Student: One arginine stands out at this site, with a phenylalanine, a histidine and an aspartate from the starting minibinder gathered around it. The target is an SRPBCC family protein from Rhodobacterales.

Target: MEFTTQQDIDAPSEFVFECLSDFQSFEKAALRRGADVQRVDNLAELGLGARWDVAFSFRGKSRDVSVELVEFAPSDKAAYRASGQGIEAVMGIELVPMSRSRTRMVTTVGMEAKTLSARLLLQSMKLAKGQIGKRFDGMMGDYAKQLGKRHAKRSA

Starting binder: NDDNVSDEEFEKNLEKILNSGGFMANFFKDHDKDQNKEKKEIKKLEKKLEKLGGDSEELEDEILARKGASPFFLIAFLISLVQDVEAIVKSN

Structure prediction before any mutation:
């Protein structure tokens, strides 16, 4: 199953990528929301193979998700693999420069089932694909809008 | 395969759980309840950011995180649903 959205951002692709890869700021913000994000790889610097364990609460239960950076091409693209029991999701983000000051961010999430229960879940999710896609588009739109605002402020 | 439940029976039981009572509808309902709780906190943070003249990227990042408007956090939420289903199935 796959979802795709694109958002136009009034910022250079280098700026957008710097924001996407600022994981220290993300970890800090997630902790303030009550999610626990821990870096668990042994890399000296952020790059391909960086991994995080994410713990958060949803529907009254604690959740644990592993996330790995599986593509890291500065100013061009990044991809994250997230794993739960029986399902794997890959979020690919590609930055297409439309001009020196404008970037199109194309985001794709693909999900694959590795267990019977995950396969049946994905079948159930297909019935709600439109609602999932709208929520995905809205959240990425909010993110893209804030990046454009941040770039404008920094450039002022 | 020599457990109390055959593979065929396991699949049928799981399919009933996932299709009965609108499993995906309940998931969205709970997600919406969680986001509604966050709306009050987001408004408080937006007012705080306004008083600072919009000059706090730290508050901007927290607002985004509470909205779920982060690629990293969004993918984590999609995966967590599988953990719920498999825990239910294993407990039965």
């Amino acid at each position: 199953m796959e979802f795709t959205t694109q958002q136009d951002i009034d910022a250079p692709s280098e700026f957008v990528f710097e924001c996407l890869s600022d994981f220290q700021s993300f970890e800090k913000a997630a902790l303030r929301r009550g999610a626990d994000v821990q870096r668990v790889d042994n890399l000296a610097e952020l790059g391909l193979g960086a991994r995080w364990d994410v713990a958060f609460s949803f529907r009254g239960k604690s959740r644990d998700v592993s996330v790995e950076l599986v593509e890291f091409a500065p100013s061009d693209k990044a991809a994250y693999r997230a794993s739960g029991q029986g399902i794997e999701a890959v979020m690919g983000i590609e930055l297409v420069p439309m001009s020196r000051s404008r970037t199109r961010m194309v985001t794709t999430v693909g999900m694959e089932a590795k267990t019977l229960s995950a396969r049946l879940l994905l079948q159930s999710m297909k019935l709600a694909k439109g609602q999932i896609g709208k929520r995905f588009d809205g959240m990425m739109g909010d993110y893209a809008k804030q990046l454009g605002k941040r770039h404008a402020k920094r450039s002022a | 395969n020599d457990d109390n439940v055959s593979d065929e029976e396991f699949e049928k039981n799981l399919e009933k759980i996932l299709n009965s009572g609108g499993f995906m509808a309940n998931f969205f309902k709970d997600h919406d309840k969680d986001q509604n709780k966050e709306k009050k906190e987001i408004k408080k943070l937006e007012k705080k950011l306004e008083k600072l003249g919009g000059d706090s990227e730290e508050l901007e990042d927290e607002i985004l995180a509470r909205k779920g408007a982060s690629p990293f956090f969004l993918i984590a939420f999609l995966i967590s649903l599988v953990q719920d289903v498999e825990a239910i199935v294993k407990s039965n």

Tutor: That is the target's R135, beside a hydrophobic cavity that holds the binder's third helix. All structures here are computed, as is every verdict on binding; nothing is measured.

Student: What do the binder edits N19Q and F23M do together?

Tutor: They make a poorer predicted binder. Position 19, in the first helix, has no lasting contact either way. Position 23, in the second, goes from grazing target R59 to grazing S124. Such faint contacts hardly explain the drop.

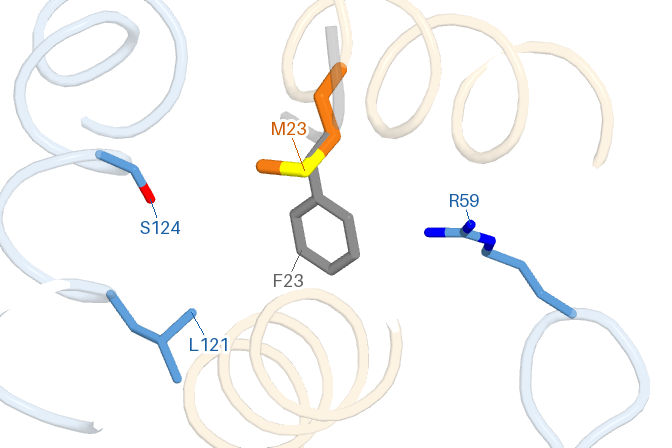
F23M near target R59, L121 and S124, with the old side chain gray, the new one orange and target residues blue. Dashes in these pictures mark polar contacts in a single prediction; a bond that most other predictions lack is treated as absent in the text.

Student: And E62D, in the third helix?

Tutor: Predicted binding is about the same. The shorter acid still lies against target R32 and adds a salt bridge to it, but hydrogen bonds elsewhere disappear, perhaps offsetting that. We keep the starting design.

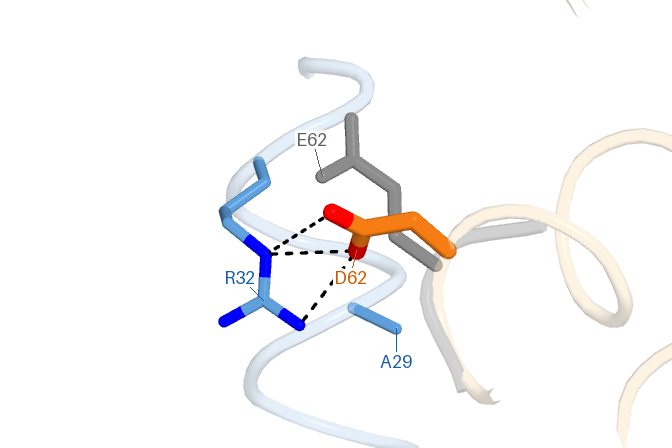
E62D with target A29 and R32.

Student: What about F28Q, in the second helix?

Tutor: This is a poorer predicted binder. The ring rests against target A128, Q131, I132 and R135, whereas glutamine only brushes Q131. A polar amide probably covers that helical surface less well.

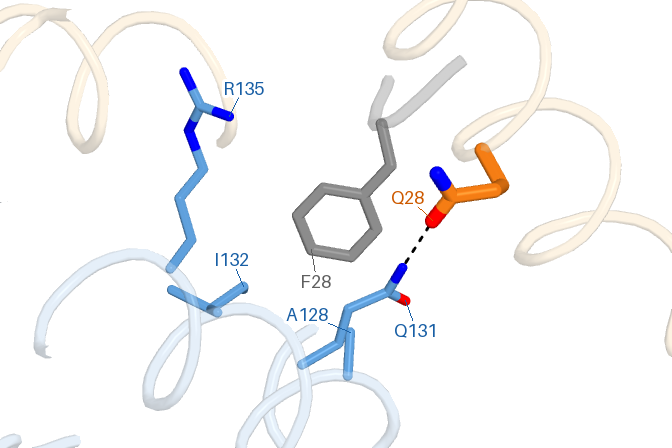
F28Q with target A128, Q131, I132 and R135.

Student: How does F77N fare, in the third helix?

Tutor: The prediction hardly moves. Phenylalanine meets target F56 and F58, while asparagine just skims R33 and F56. Apparently this ring is dispensable.

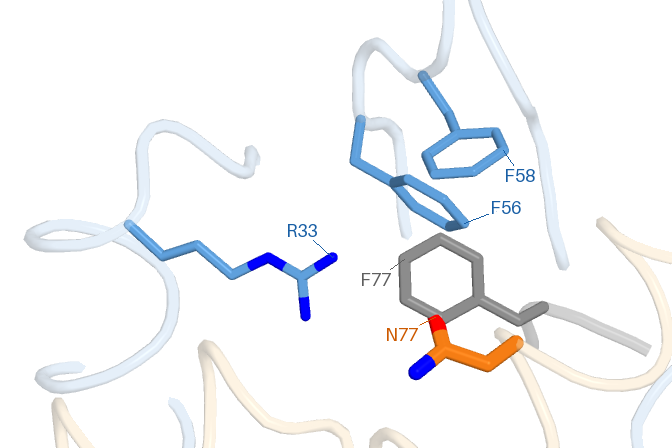
F77N with target R33, F56 and F58.

Student: Suppose F28L comes with L74F.

Tutor: The design is about level with the start. Binder L28 keeps target Q131 and R135 but loses A128 and I132. In the cavity, binder F74 keeps F136 and trades M91 for F3, V109, I132 and M139. A gain may cancel a loss, though neither edit is isolated.

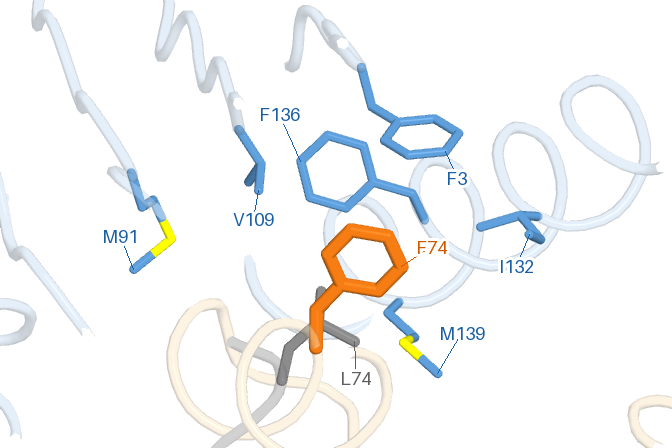
L74F with target F3, M91, V109, I132, F136 and M139.

Student: And A25K with H31D, both in the second helix?

Tutor: That is a far poorer predicted binder. Neither residue at 25 holds a contact. Histidine touches target F58 and hydrogen-bonds to R135; aspartate forms a salt bridge with R135 but leaves F58. Charge pairing may not make up for the lost ring, although the lysine could also contribute.

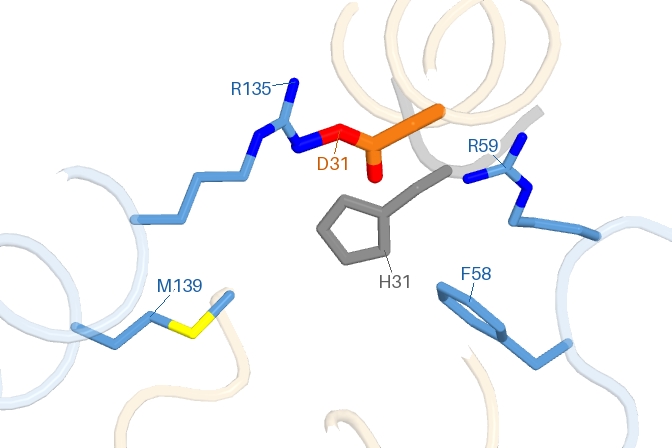
H31D with target F58, R59, R135 and M139.

Student: What happens with I75W, in the cavity?

Tutor: We get a poorer predicted binder, in a different pose. Isoleucine lies on target A82, A89, V90 and M91; tryptophan meets target F23, F26 and Y80 instead. The indole is probably too bulky for the original spot.

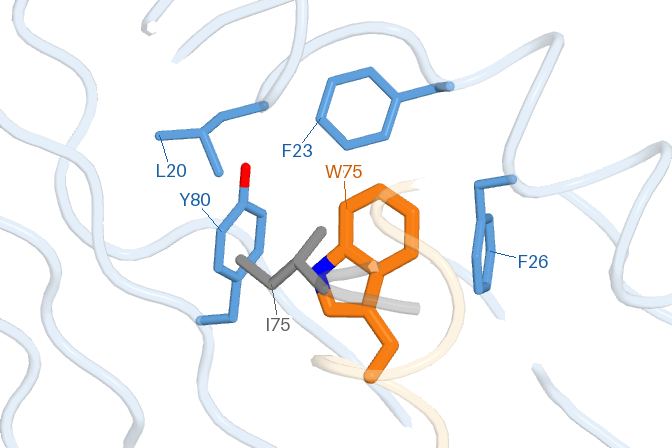
I75W with target L20, F23, F26 and Y80, the old binder laid onto the new pose.

Student: And E60L, early in the third helix?

Tutor: It is a much poorer predicted binder, with no reliable placement. Glutamate touches target Q146 and forms salt bridges with R150 and K153. Leucine cannot pair with those charges, which suggests they help anchor the helix.

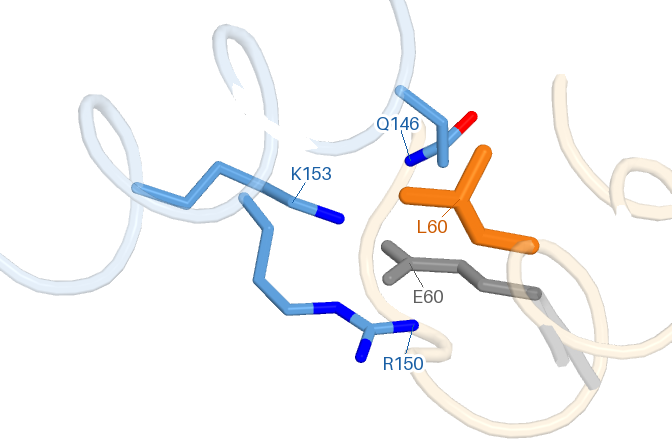
E60L laid onto the earlier design's pose, with target Q146, R150 and K153.

Student: What does F28W give?

Tutor: A poorer predicted binder. Tryptophan keeps target I132 and R135 but loses A128 and Q131, and binder H31 loses its hydrogen bond to R135. Fit seems to matter more here than sheer hydrophobic area.

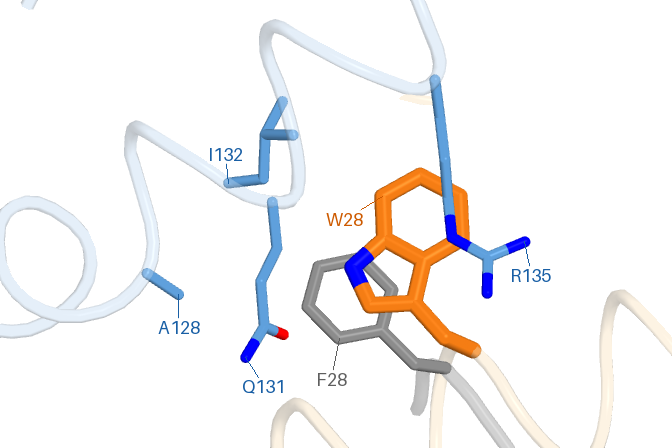
F28W with target A128, Q131, I132 and R135.

Student: How about K67R and L81F, both in the third helix?

Tutor: The pair yields a poorer predicted binder. Lysine grazes target M139 and D142, arginine only M139. Leucine touches both L121 and M125, phenylalanine only M125. The rigid ring may suit that aliphatic patch less well, but either edit could be responsible.

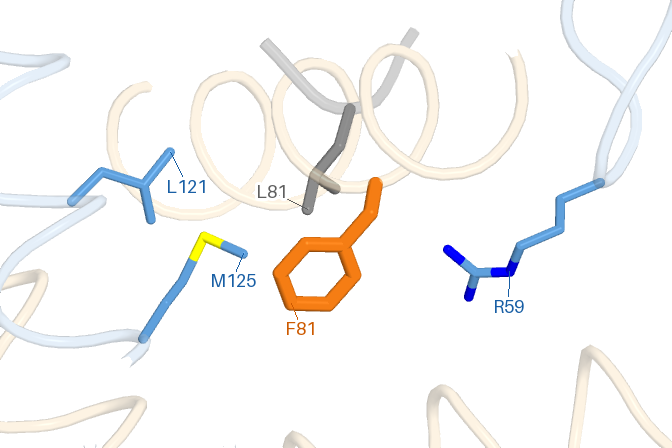
L81F with target R59, L121 and M125.

Student: And F77L?

Tutor: This is a better predicted binder and becomes the best design so far. Leucine retains target F56 and F58, while binder N19 gains L127, M24 gains I132 and P71 gains F136, with some losses elsewhere. A smaller hydrophobe may let the helices settle while keeping the packing that asparagine gives up.

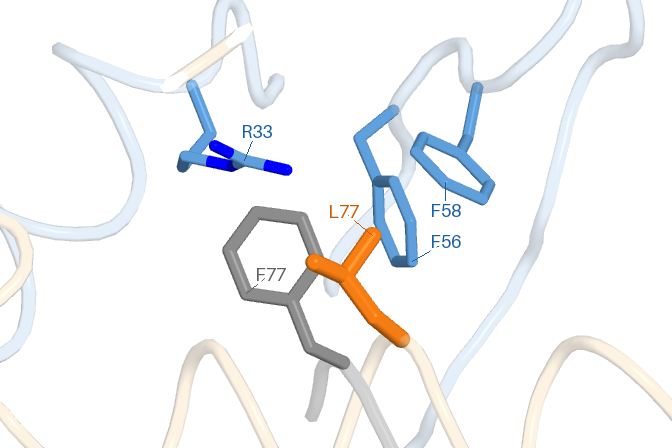
F77L with target R33, F56 and F58.

Student: Carrying L77 forward, what do F72E and F73A do?

Tutor: They produce a far poorer predicted binder whose position is uncertain. In the best design so far, binder F72 contacts target F26 and M91, and F73 contacts A30 and R33. Burying an acid and removing a neighboring ring could both be costly.

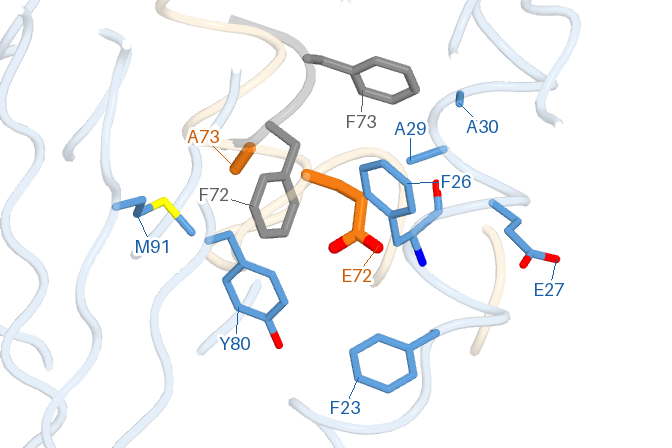
F72E and F73A laid onto the earlier design's pose, with target F23, F26, E27, A29, A30, Y80 and M91.

Student: What about I79F, further along that helix?

Tutor: It is a poorer predicted binder. The ring keeps isoleucine's target partners V65, A82, S83 and I87 and adds G84 and A89. However, the binder's first helix loses contacts with L116, L120 and L127, so the extra bulk may disturb the wider fit.

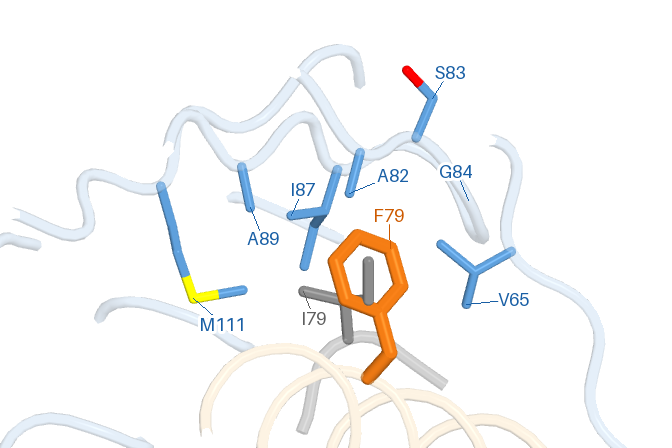
I79F with target V65, A82, S83, G84, I87, A89 and M111.

Student: And M24F combined with E60L?

Tutor: The result is a much poorer predicted binder that cannot be placed with confidence. Binder M24 had nestled among target S124, M125, A128 and I132, and E60 had paired with R150 and K153. Since E60L alone is so damaging, we learn little about M24F.

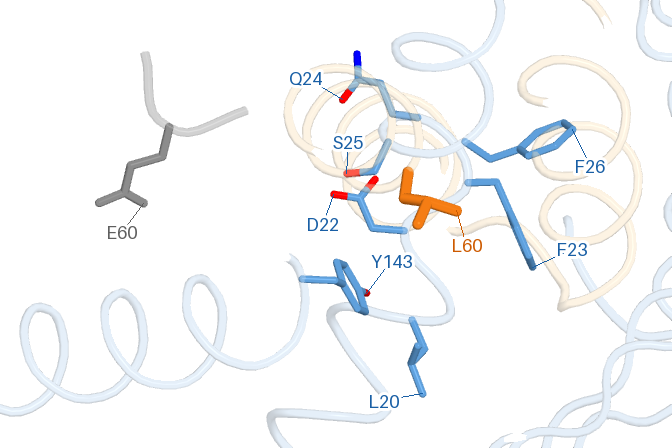
E60L laid onto the earlier design's pose, with target L20, D22, F23, Q24, S25, F26 and Y143.

Student: How does F27E fare, in the second helix?

Tutor: It makes a far poorer predicted binder, and the pose moves. Phenylalanine lies against target F58, whereas glutamate finds no stable partner. That aromatic contact probably helps position the binder.

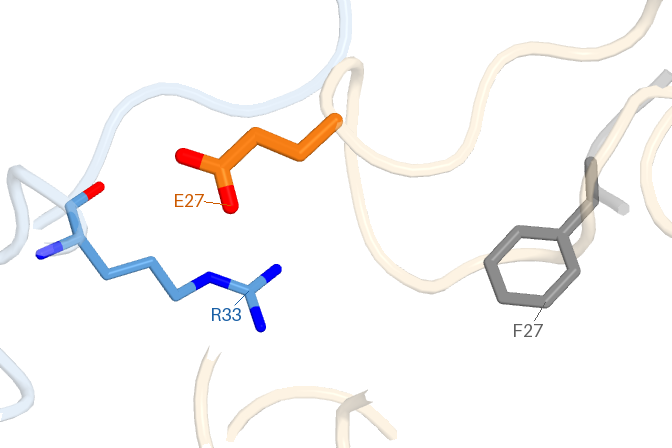
F27E with target R33, the old binder laid onto the new pose.

Student: And S80E, in the third helix?

Tutor: Predicted binding is essentially unchanged, so we keep serine. Glutamate trades target F56 for Q85 while preserving the backbone hydrogen bond with R63. It forms no salt bridge there, so the charge seems to add little.

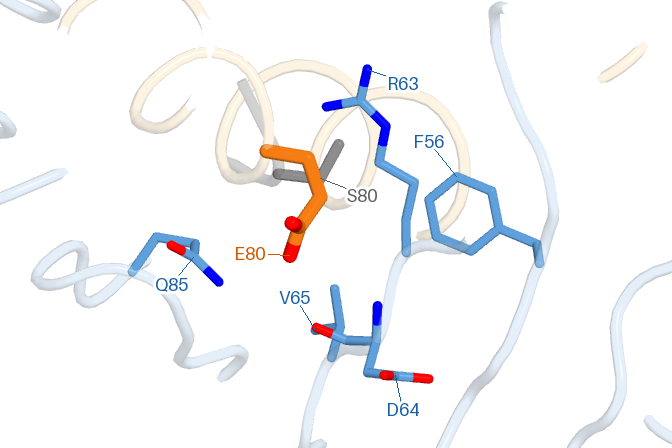
S80E with target F56, R63, D64, V65 and Q85.

Student: What about A25K with N26Q?

Tutor: Together they give a better predicted binder, now the best design so far. Position 25 still has no lasting contact, and 26 only grazes target R59 before and after. Binder I75 trades target M91 for M111 and F136, but the edited residues' own contacts don't explain the gain. Lysine at 25 is evidently tolerable here, which points suspicion at H31D in the earlier pair.

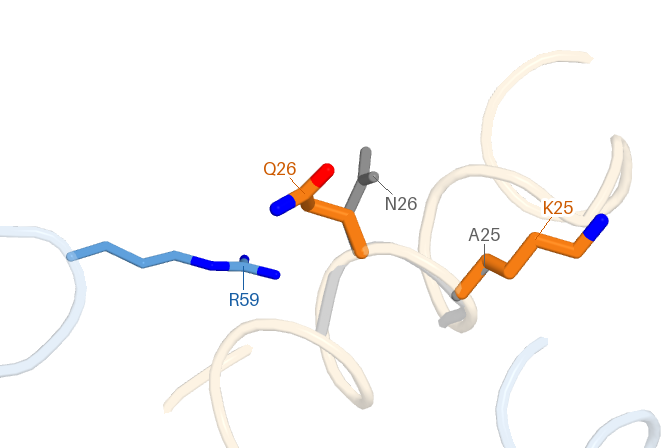
N26Q and A25K with target R59.

Student: With those retained, what do F72L and L77E do?

Tutor: That design is a far poorer predicted binder, with a displaced pose. Position 72 keeps target Y80 but trades M91 for F23, F26, W52 and V67. Position 77 keeps F56, loses F58 and forms a salt bridge with R135. Since neutral asparagine is tolerated at 77, the charge may be the trouble, though F72L could be too.

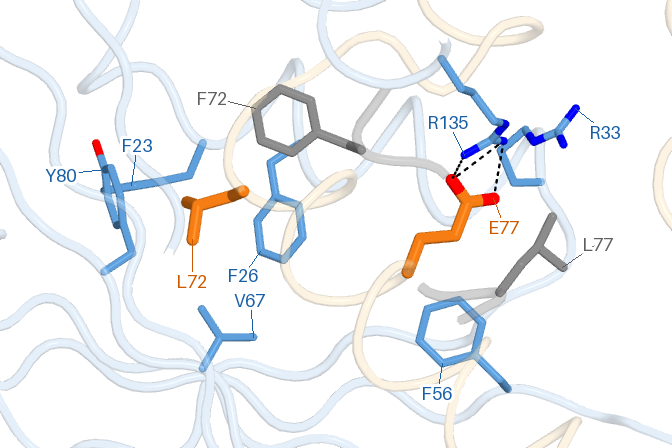
F72L and L77E with target F23, F26, R33, F56, V67, Y80 and R135, the old binder laid onto the new pose.

Student: Which design is best overall?

Tutor: The one carrying F77L, A25K and N26Q. It is a far better predicted binder than the start, and its interface is modelled with confidence.

Final binder: NDDNVSDEEFEKNLEKILNSGGFMKQFFKDHDKDQNKEKKEIKKLEKKLEKLGGDSEELEDEILARKGASPFFLIALLISLVQDVEAIVKSN

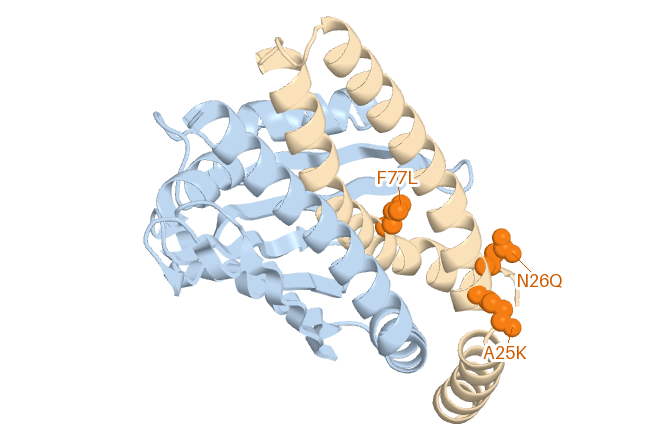
The final complex, with the target pale blue, the binder pale orange and side chains that differ from the start as orange spheres.

Student: So what does this target want from a binder?

Tutor: The predictions favor a hydrophobic third helix of well-matched side chains: isoleucine at binder positions 75 and 79, and leucine at 77 against target F56 and F58. The rings at binder 72 and 73 and the leucine at 81 look worth keeping, though they change only in paired edits.

On the second helix, they favor binder F27 against target F58, F28 against I132 and R135, and probably H31 beside R135, with K25 and Q26 as a pair. At the rim, they favor binder E60 facing target R150 and K153, while 62 accepts either acid and 80 accepts serine or glutamate.

They argue against bulky rings at binder 75 or 79, tryptophan or glutamine at 28, and losing the charge at 60. An acid at 27 fares badly, as do the pairs that put one at 31, 72 or 77, even when it gains a salt bridge to target R135.